# Fitting a minibinder to a Burkholderia DUF1508 protein

How can a small protein cover the nonpolar side chains of a β-sheet, satisfy its exposed backbone groups and accommodate the charges around its rim? That is the problem posed by this site on a DUF1508 domain-containing protein from Burkholderia.

The target sequence, which may be one domain of the protein: MSALQESFEPSLHVFEQDGGWQWALTVKRASGVGVKVVAFSHQGFAHEADAQAAGQRARTDYVDAVAA

The starting minibinder, 94 residues long: SNYRVVIVIMLPKTIDDGHKEGERLVKEEGADAVAIIFIFKAANGEWTLLVDVILPSGKSSLFIVIAPSKKDVPKALKEAIDKAGELAEELYSQ

Backbone model:
Amino acid sequence: MSALQESFEPSLHVFEQDGGWQWALTVKRASGVGVKVVAFSHQGFAHEADAQAAGQRARTDYVDAVAA
Amino acid sequence: SNYRVVIVIMLPKTIDDGHKEGERLVKEEGADAVAIIFIFKAANGEWTLLVDVILPSGKSSLFIVIAPSKKDVPKALKEAIDKAGELAEELYSQ
């Protein structure tokens, strides 16, 4: 179960540009071009922690949607 | 690549803003695709290059290339540009 969950769980990336924070979720591809973005923030965040929390929530939602 | 892909590095406030500008640029340039490359500093000290490849049709794909440190950004940028070409080919084959 954990190995399968790790295969389907996206990686969370939190990053900054010009004082605004963003997040993105990525998955490894079975073949083809590199790491695919499956979700990303649609607003900037003033603080790293806010972007982290929002991204983590999105990751949890993504995993729950795939499991359904 | 068999496609003319215009590479644009930009610093928009949001990923959506960059995407909208990419949709405009691909048509303005008369290009087969545009690759919008964002270069961010990640929270963990890595550098994130987010690549948004956009076709005139509106088809697009987003990918990330990671540079472990600032010194690795030039290499990661070359990888991002190479992947943009591959992505354009993949999108046209759909």
């Amino acid at each position: 179960m954990s190995a399968l969950q790790e295969s389907f769980e996206p990686s969370l990336h939190v990053f900054e540009q010009d004082g605004g924070w963003q997040w993105a979720l990525t998955v490894k591809r079975a073949s083809g071009v590199g790491v695919k973005v499956v979700a990303f923030s649609h607003q900037g965040f003033a603080h790293e922690a806010d972007a982290q929390a929002a991204g983590q929530r999105a990751r949890t939602d993504y995993v729950d949607a795939v499991a359904a | 690549s068999n496609y003319r892909v215009v590479i644009v590095i930009m610093l928009p406030k949001t990923i959506d803003d960059g995407h909208k500008e990419g949709e405009r640029l691909v048509k303005e340039e008369g290009a087969d695709a545009v690759a919008i490359i964002f270069i961010f500093k990640a929270a963990n000290g890595e550098w994130t290059l987010l690549v948004d490849v956009i076709l005139p049709s509106g088809k697009s794909s987003l990918f990330i290339v990671i540079a472990p440190s600032k010194k690795d950004v030039p290499k990661a940028l070359k990888e991002a540009i190479d992947k943009a070409g591959e992505l354009a080919e993949e999108l046209y084959s759909q």

All structures and binding outcomes here are computed predictions, untested by experiment. Each mutant makes one swap in the baseline, meaning the best design so far, and is compared with it.

## I64H

Binder Ile64, on strand 4, packs against target His13, Thr26 and Val37 and shares a backbone hydrogen bond with Val35. What happens with histidine here?

The swap is predicted to weaken binding. No reliable pose emerges, but a polar ring may be a poor substitute for a branched hydrocarbon.

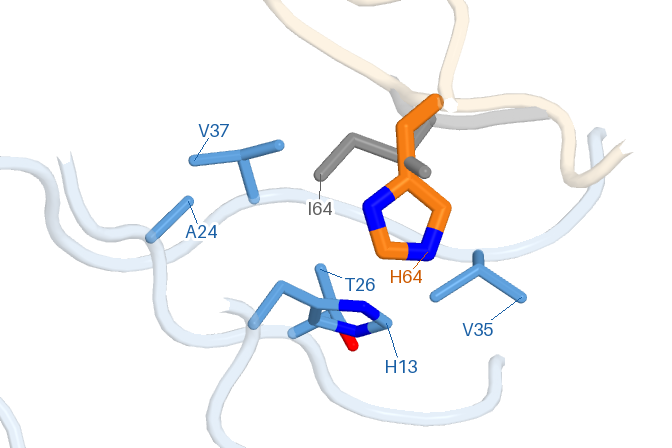
I64H laid onto the earlier design's pose, with the old side chain gray, the new one orange and target His13, Thr26, Val35 and Val37 blue. Throughout, dashed lines are the polar contacts of just the one model drawn; some don't hold up in repeat predictions, and the text doesn't count them.

## L11K

Leu11, in a binder loop, rests against target Gln17. How does lysine compare?

The calculation favors it, and L11K joins the baseline. Lysine keeps the Gln17 contact and adds a salt bridge to target Asp18, the likely source of the gain.

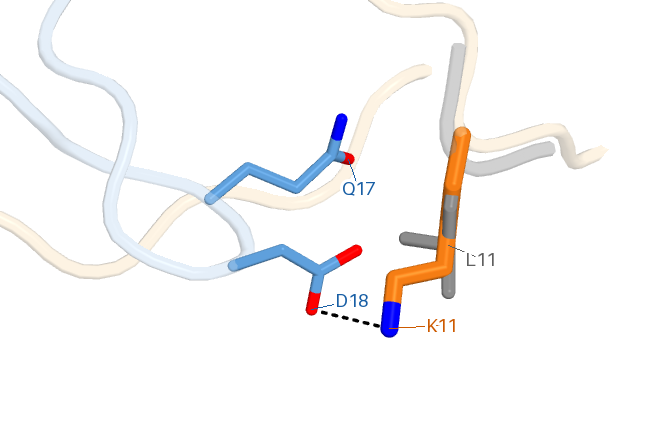
L11K beside target Gln17 and Asp18.

## I64G

In this baseline, binder Ile64 touches target His13, Thr26, Val35 and Val37. What follows if its side chain is removed?

Glycine is predicted to be very harmful, and the mutant cannot be placed with confidence. It probably sacrifices packing and loosens the strand that pairs with target Val35.

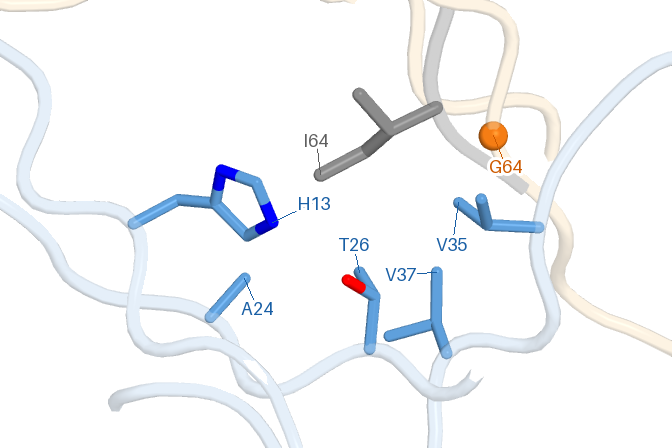
I64G with target His13, Thr26, Val35 and Val37.

## K83H

Lys83, on binder helix 2, lies against target Val33 and the similarly charged Arg29. How does histidine fare?

It is strongly disfavored by the calculation and yields no dependable pose. The cause is unclear, but reducing the positive charge is apparently not enough here.

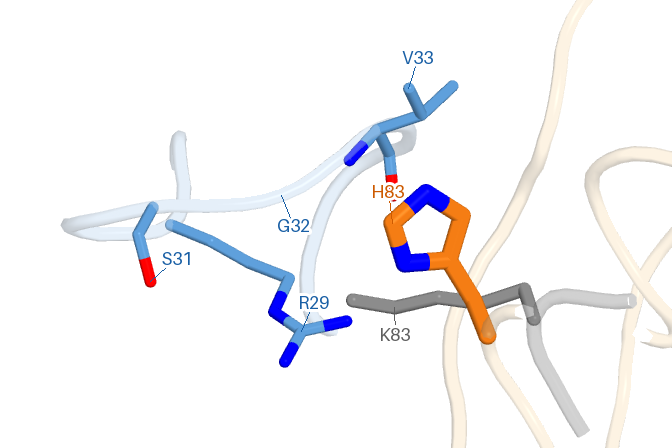
K83H near target Arg29 and Val33.

## F40K

The binder's Phe40, on strand 2, contacts target Phe15, Gln17 and Gln22. What does lysine do in its place?

This mutant is predicted to weaken binding. Lys40 still meets Phe15 and Gln17 and hydrogen-bonds to Gln22. Backbone hydrogen bonds appear from binder Lys11 to target Gln17 and from binder Ala43 to target Val14. However, the Lys11 salt bridge goes, and binder Thr48 and Lys83 stop packing against target Phe15 and Arg29, respectively. A long, charged chain may sit poorly beside the aromatic Phe15.

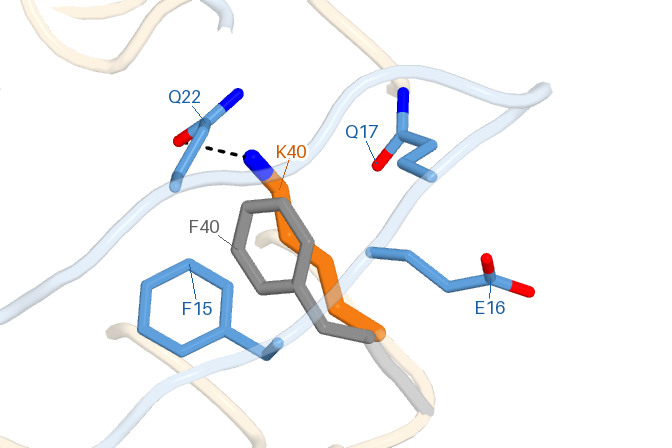
F40K with target Phe15, Glu16, Gln17 and Gln22.

## I15W

Ile15, on binder helix 1, leans on the target's Phe40. What is the effect of tryptophan?

Predicted binding weakens sharply, with no trustworthy model of the complex. The large indole may not fit the space that isoleucine occupies.

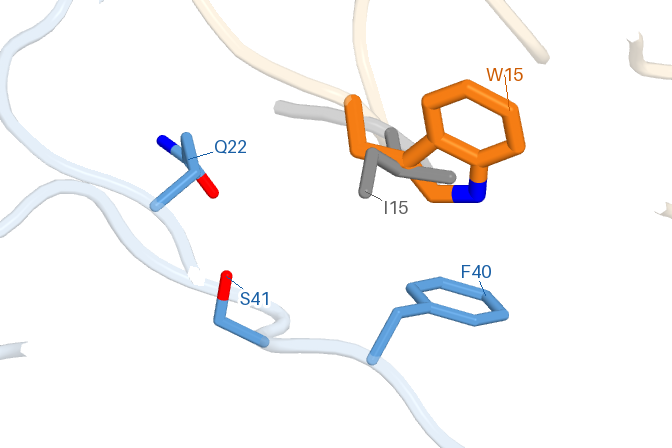
I15W near target Gln22, Phe40 and Ser41.

## L50M

Binder Leu50, on strand 3, only grazes target Phe15. Does a swap to methionine matter?

It is predicted to be very harmful, leaving the binder's placement uncertain. So light a contact hardly explains this, though leucine may help support the binder's own sheet.

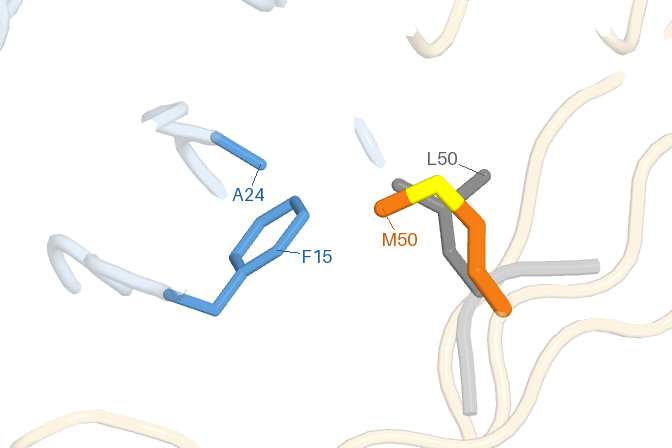
L50M beside target Phe15 and Ala24.

## F40N

Binder Phe40 still sits against target Phe15, Gln17 and Gln22. What if it becomes asparagine?

The swap is predicted to strengthen binding and is carried forward with L11K. Asn40 packs against target Phe15, Glu16 and Gln17 and hydrogen-bonds to Gln17. Binder Ala43 gains a backbone hydrogen bond with target Val14 and touches Val14 and Glu48. Meanwhile, binder Lys11 loses target Gln17 and Asp18, and binder Thr48 leaves target Phe15.

F40K also brings Ala43 to Val14, so that pairing alone cannot explain the gain. A short, neutral amide may suit this stretch of target strand better than either a ring or a long cation.

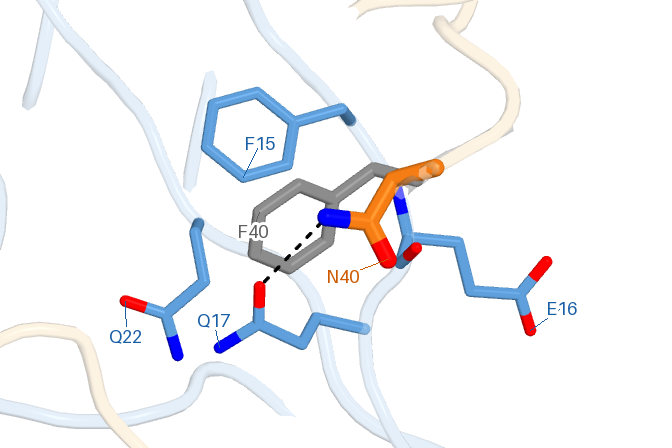
F40N with target Phe15, Glu16, Gln17 and Gln22.

## I15L

Binder Ile15 contacts target Phe40. How does its isomer, leucine, perform?

The calculation strongly disfavors it. Leucine reaches the same ring, and binder Leu50 now packs against target Phe15, so the contacts do not explain the loss. Together with I15W, this suggests that isoleucine's exact shape matters.

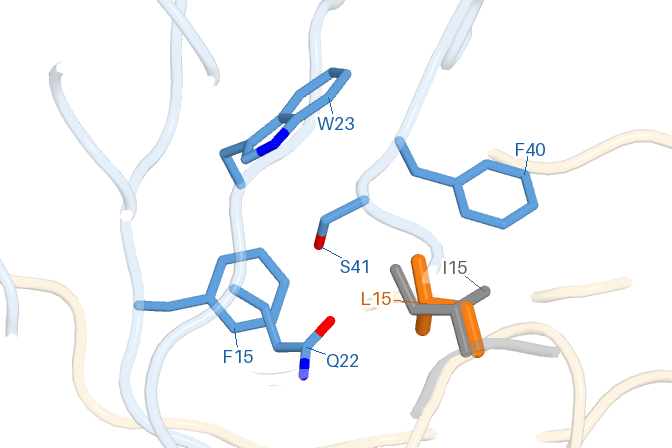
I15L among target Phe15, Gln22, Trp23 and Phe40.

## A43M

Ala43, in a binder loop, pairs its backbone with target Val14 and touches Val14 and Glu48. What comes of lengthening it to methionine?

This is predicted to weaken binding greatly. Met43 keeps those contacts and reaches target Gln52, while binder Leu50 gains packing against target Phe15. The contacts offer no clear cause, although confining a flexible chain among polar neighbors may be costly.

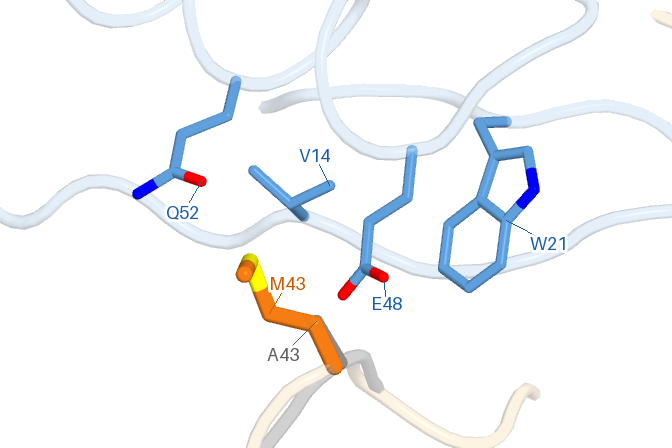
A43M with target Val14, Trp21, Glu48 and Gln52.

## F63Q

Phe63, on binder strand 4, brushes target Val35, Lys36 and Val37. How does glutamine compare?

The mutant is heavily disfavored by the calculation. Gln63 packs against Val35 and binder Leu50 against target Phe15, while binder Asn40 loses target Glu16. The aromatic ring may supply nonpolar support around strand 4 that an amide cannot.

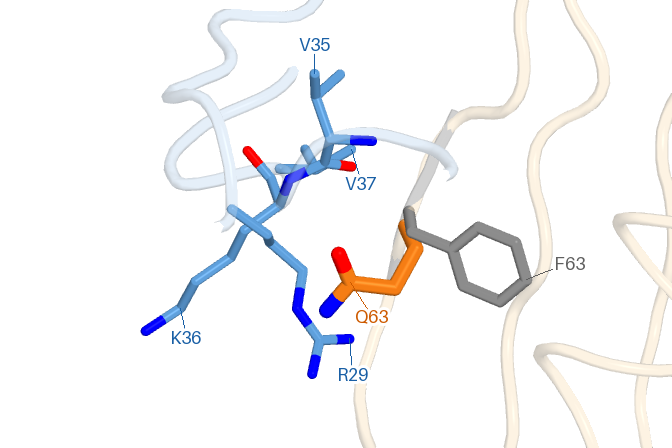
F63Q near target Arg29, Val35, Lys36 and Val37.

## K41G

Binder Lys41, on strand 2, is hydrogen-bonded to target Glu16, backbone to backbone. What changes with glycine?

The swap is predicted to be very harmful. The hydrogen bond survives, so the explanation may lie in glycine's flexibility, which tends to destabilize strands.

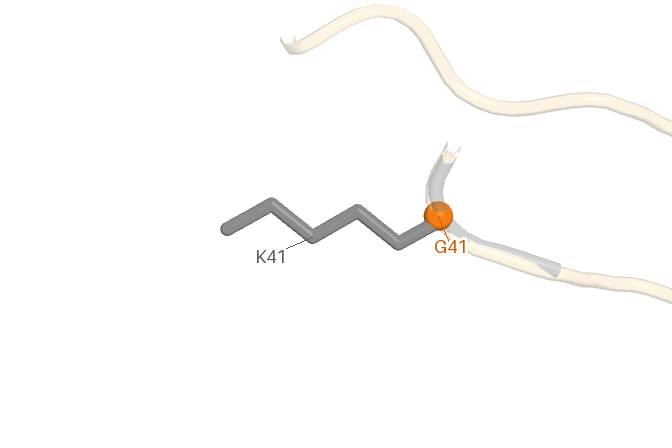
K41G in close-up, with no target residue near enough to be drawn.

## I64F

Binder Ile64 lies against target His13, Thr26 and Val37. What does phenylalanine make of this spot?

It is predicted to weaken binding substantially. The ring keeps those neighbors and adds target Phe15 and Ala24, and the backbone bond to Val35 remains. Wider contact need not mean better fit, and the extra bulk may strain the strand pairing.

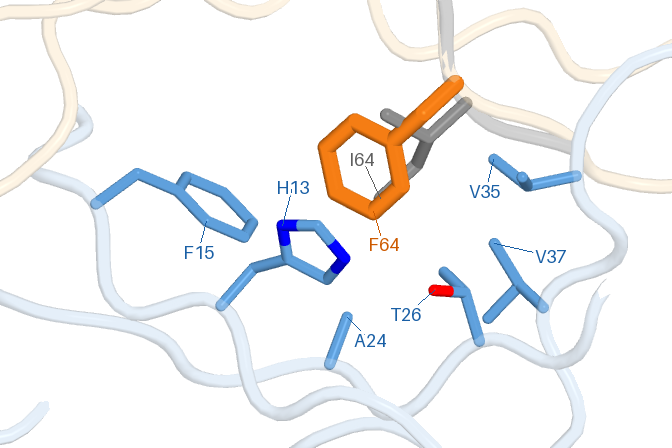
I64F among target His13, Phe15, Ala24, Thr26 and Val37.

## I64R

And if binder Ile64, against the same target His13, Thr26 and Val37, becomes arginine?

The calculation strongly disfavors the swap and settles on no convincing pose. Partly burying a charge is probably expensive. Taken together, the swaps here point to a need for a medium-sized, branched, nonpolar side chain.

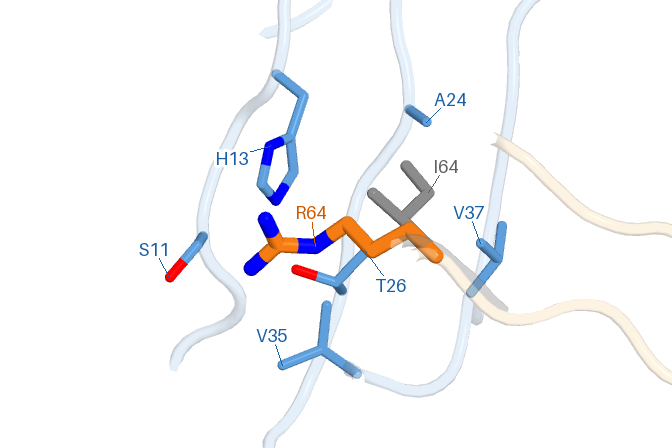
I64R laid onto the earlier design's pose, near target His13, Thr26, Val35 and Val37.

## G85L

Gly85, on binder helix 2, makes no lasting contact with the target. What does leucine do here?

It is predicted to be harmless, with about the same outcome as the baseline, which keeps glycine. Leu85 has no steady target contact either, which probably explains the indifference.

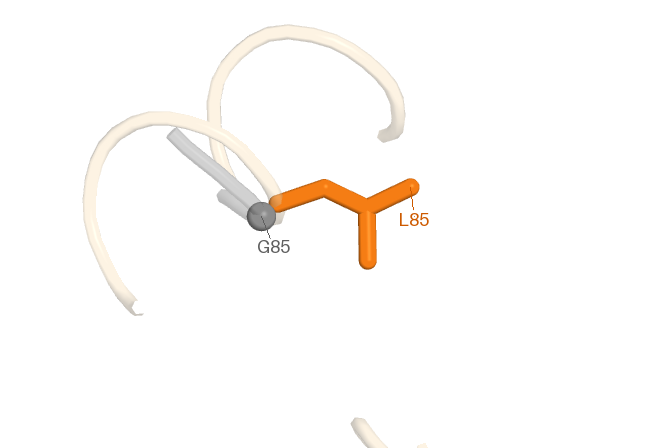
G85L in close-up, with no target residue within drawing range.

## L62Y

Leu62, on binder strand 4, pairs its backbone with target Val37 and packs against target Val37 and Phe40. How does tyrosine fare?

The swap is predicted to be harmful. The same contacts persist and so give no explanation, but a larger ring with a hydroxyl may suit this nonpolar patch less well.

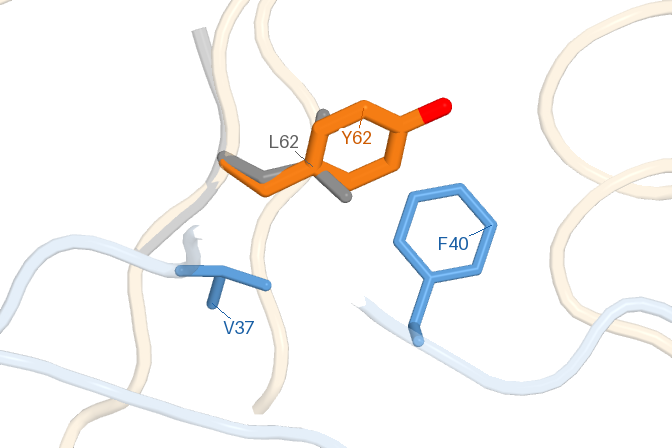
L62Y beside target Val37 and Phe40.

## K83L

Binder Lys83 rests against target Arg29, bringing like charges together. What happens with leucine?

The swap is predicted to strengthen binding greatly and enters the baseline. Leu83 only skims target Arg29 and Val33, but binder Phe63 now packs against target Arg29 and Gly34, and binder Leu50 against target Phe15. Relief of repulsion probably contributes. Since the mostly neutral histidine does so poorly, leucine's nonpolar shape or its preference for helices is likely to matter too.

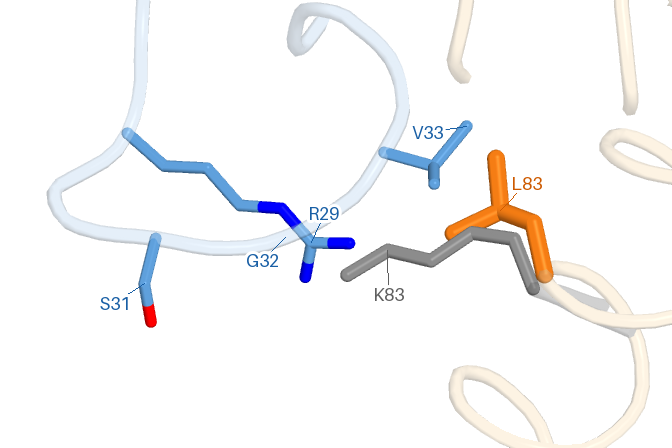
K83L near target Arg29 and Val33.

## L11K/F40N/K83L

The best design overall carries L11K/F40N/K83L. It is strongly favored over the start by the calculation, and its interface is predicted with confidence.

Its sequence: SNYRVVIVIMKPKTIDDGHKEGERLVKEEGADAVAIIFINKAANGEWTLLVDVILPSGKSSLFIVIAPSKKDVPKALKEAIDLAGELAEELYSQ

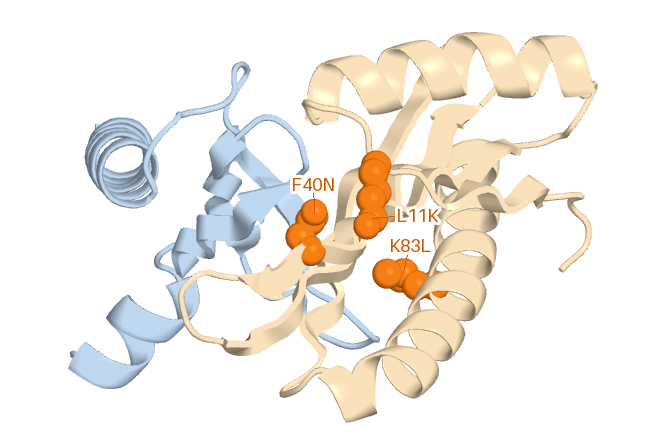
The whole final complex, with the target pale blue, the binder pale orange and the side chains of L11K/F40N/K83L as orange spheres.

What, then, does this target want? The predictions favor backbone pairing along two target strands: binder Lys41 and Ala43 with target Glu16 and Val14, and binder Leu62 and Ile64 with target Val37 and Val35. Around these they favor closely fitted nonpolar side chains, namely the binder's Ile15, Leu50, Leu62, Phe63 and Ile64, with a small alanine at 43.

At the polar rim, the modelled preference is for a short, neutral amide at binder position 40 and leucine at 83, while binder Glu86 and Glu90 form salt bridges with target Arg29. Binder Pro12, Lys13 and Asp16 hydrogen-bond to target Gln17, Gln22 and His42, respectively, though no mutant tests these residues or the glutamates. Lysine is favored at 11 when introduced, but its salt bridge is absent from the final model.

The predictions argue against glycine at binder strand positions 41 and 64, lysine at 40, lysine or histidine at 83, polar replacements at 63 and 64, and extra bulk at 15, 43, 62 and 64. They also disfavor swaps as conservative as I15L and L50M, so matching this surface appears to depend on shape as well as on nonpolar character.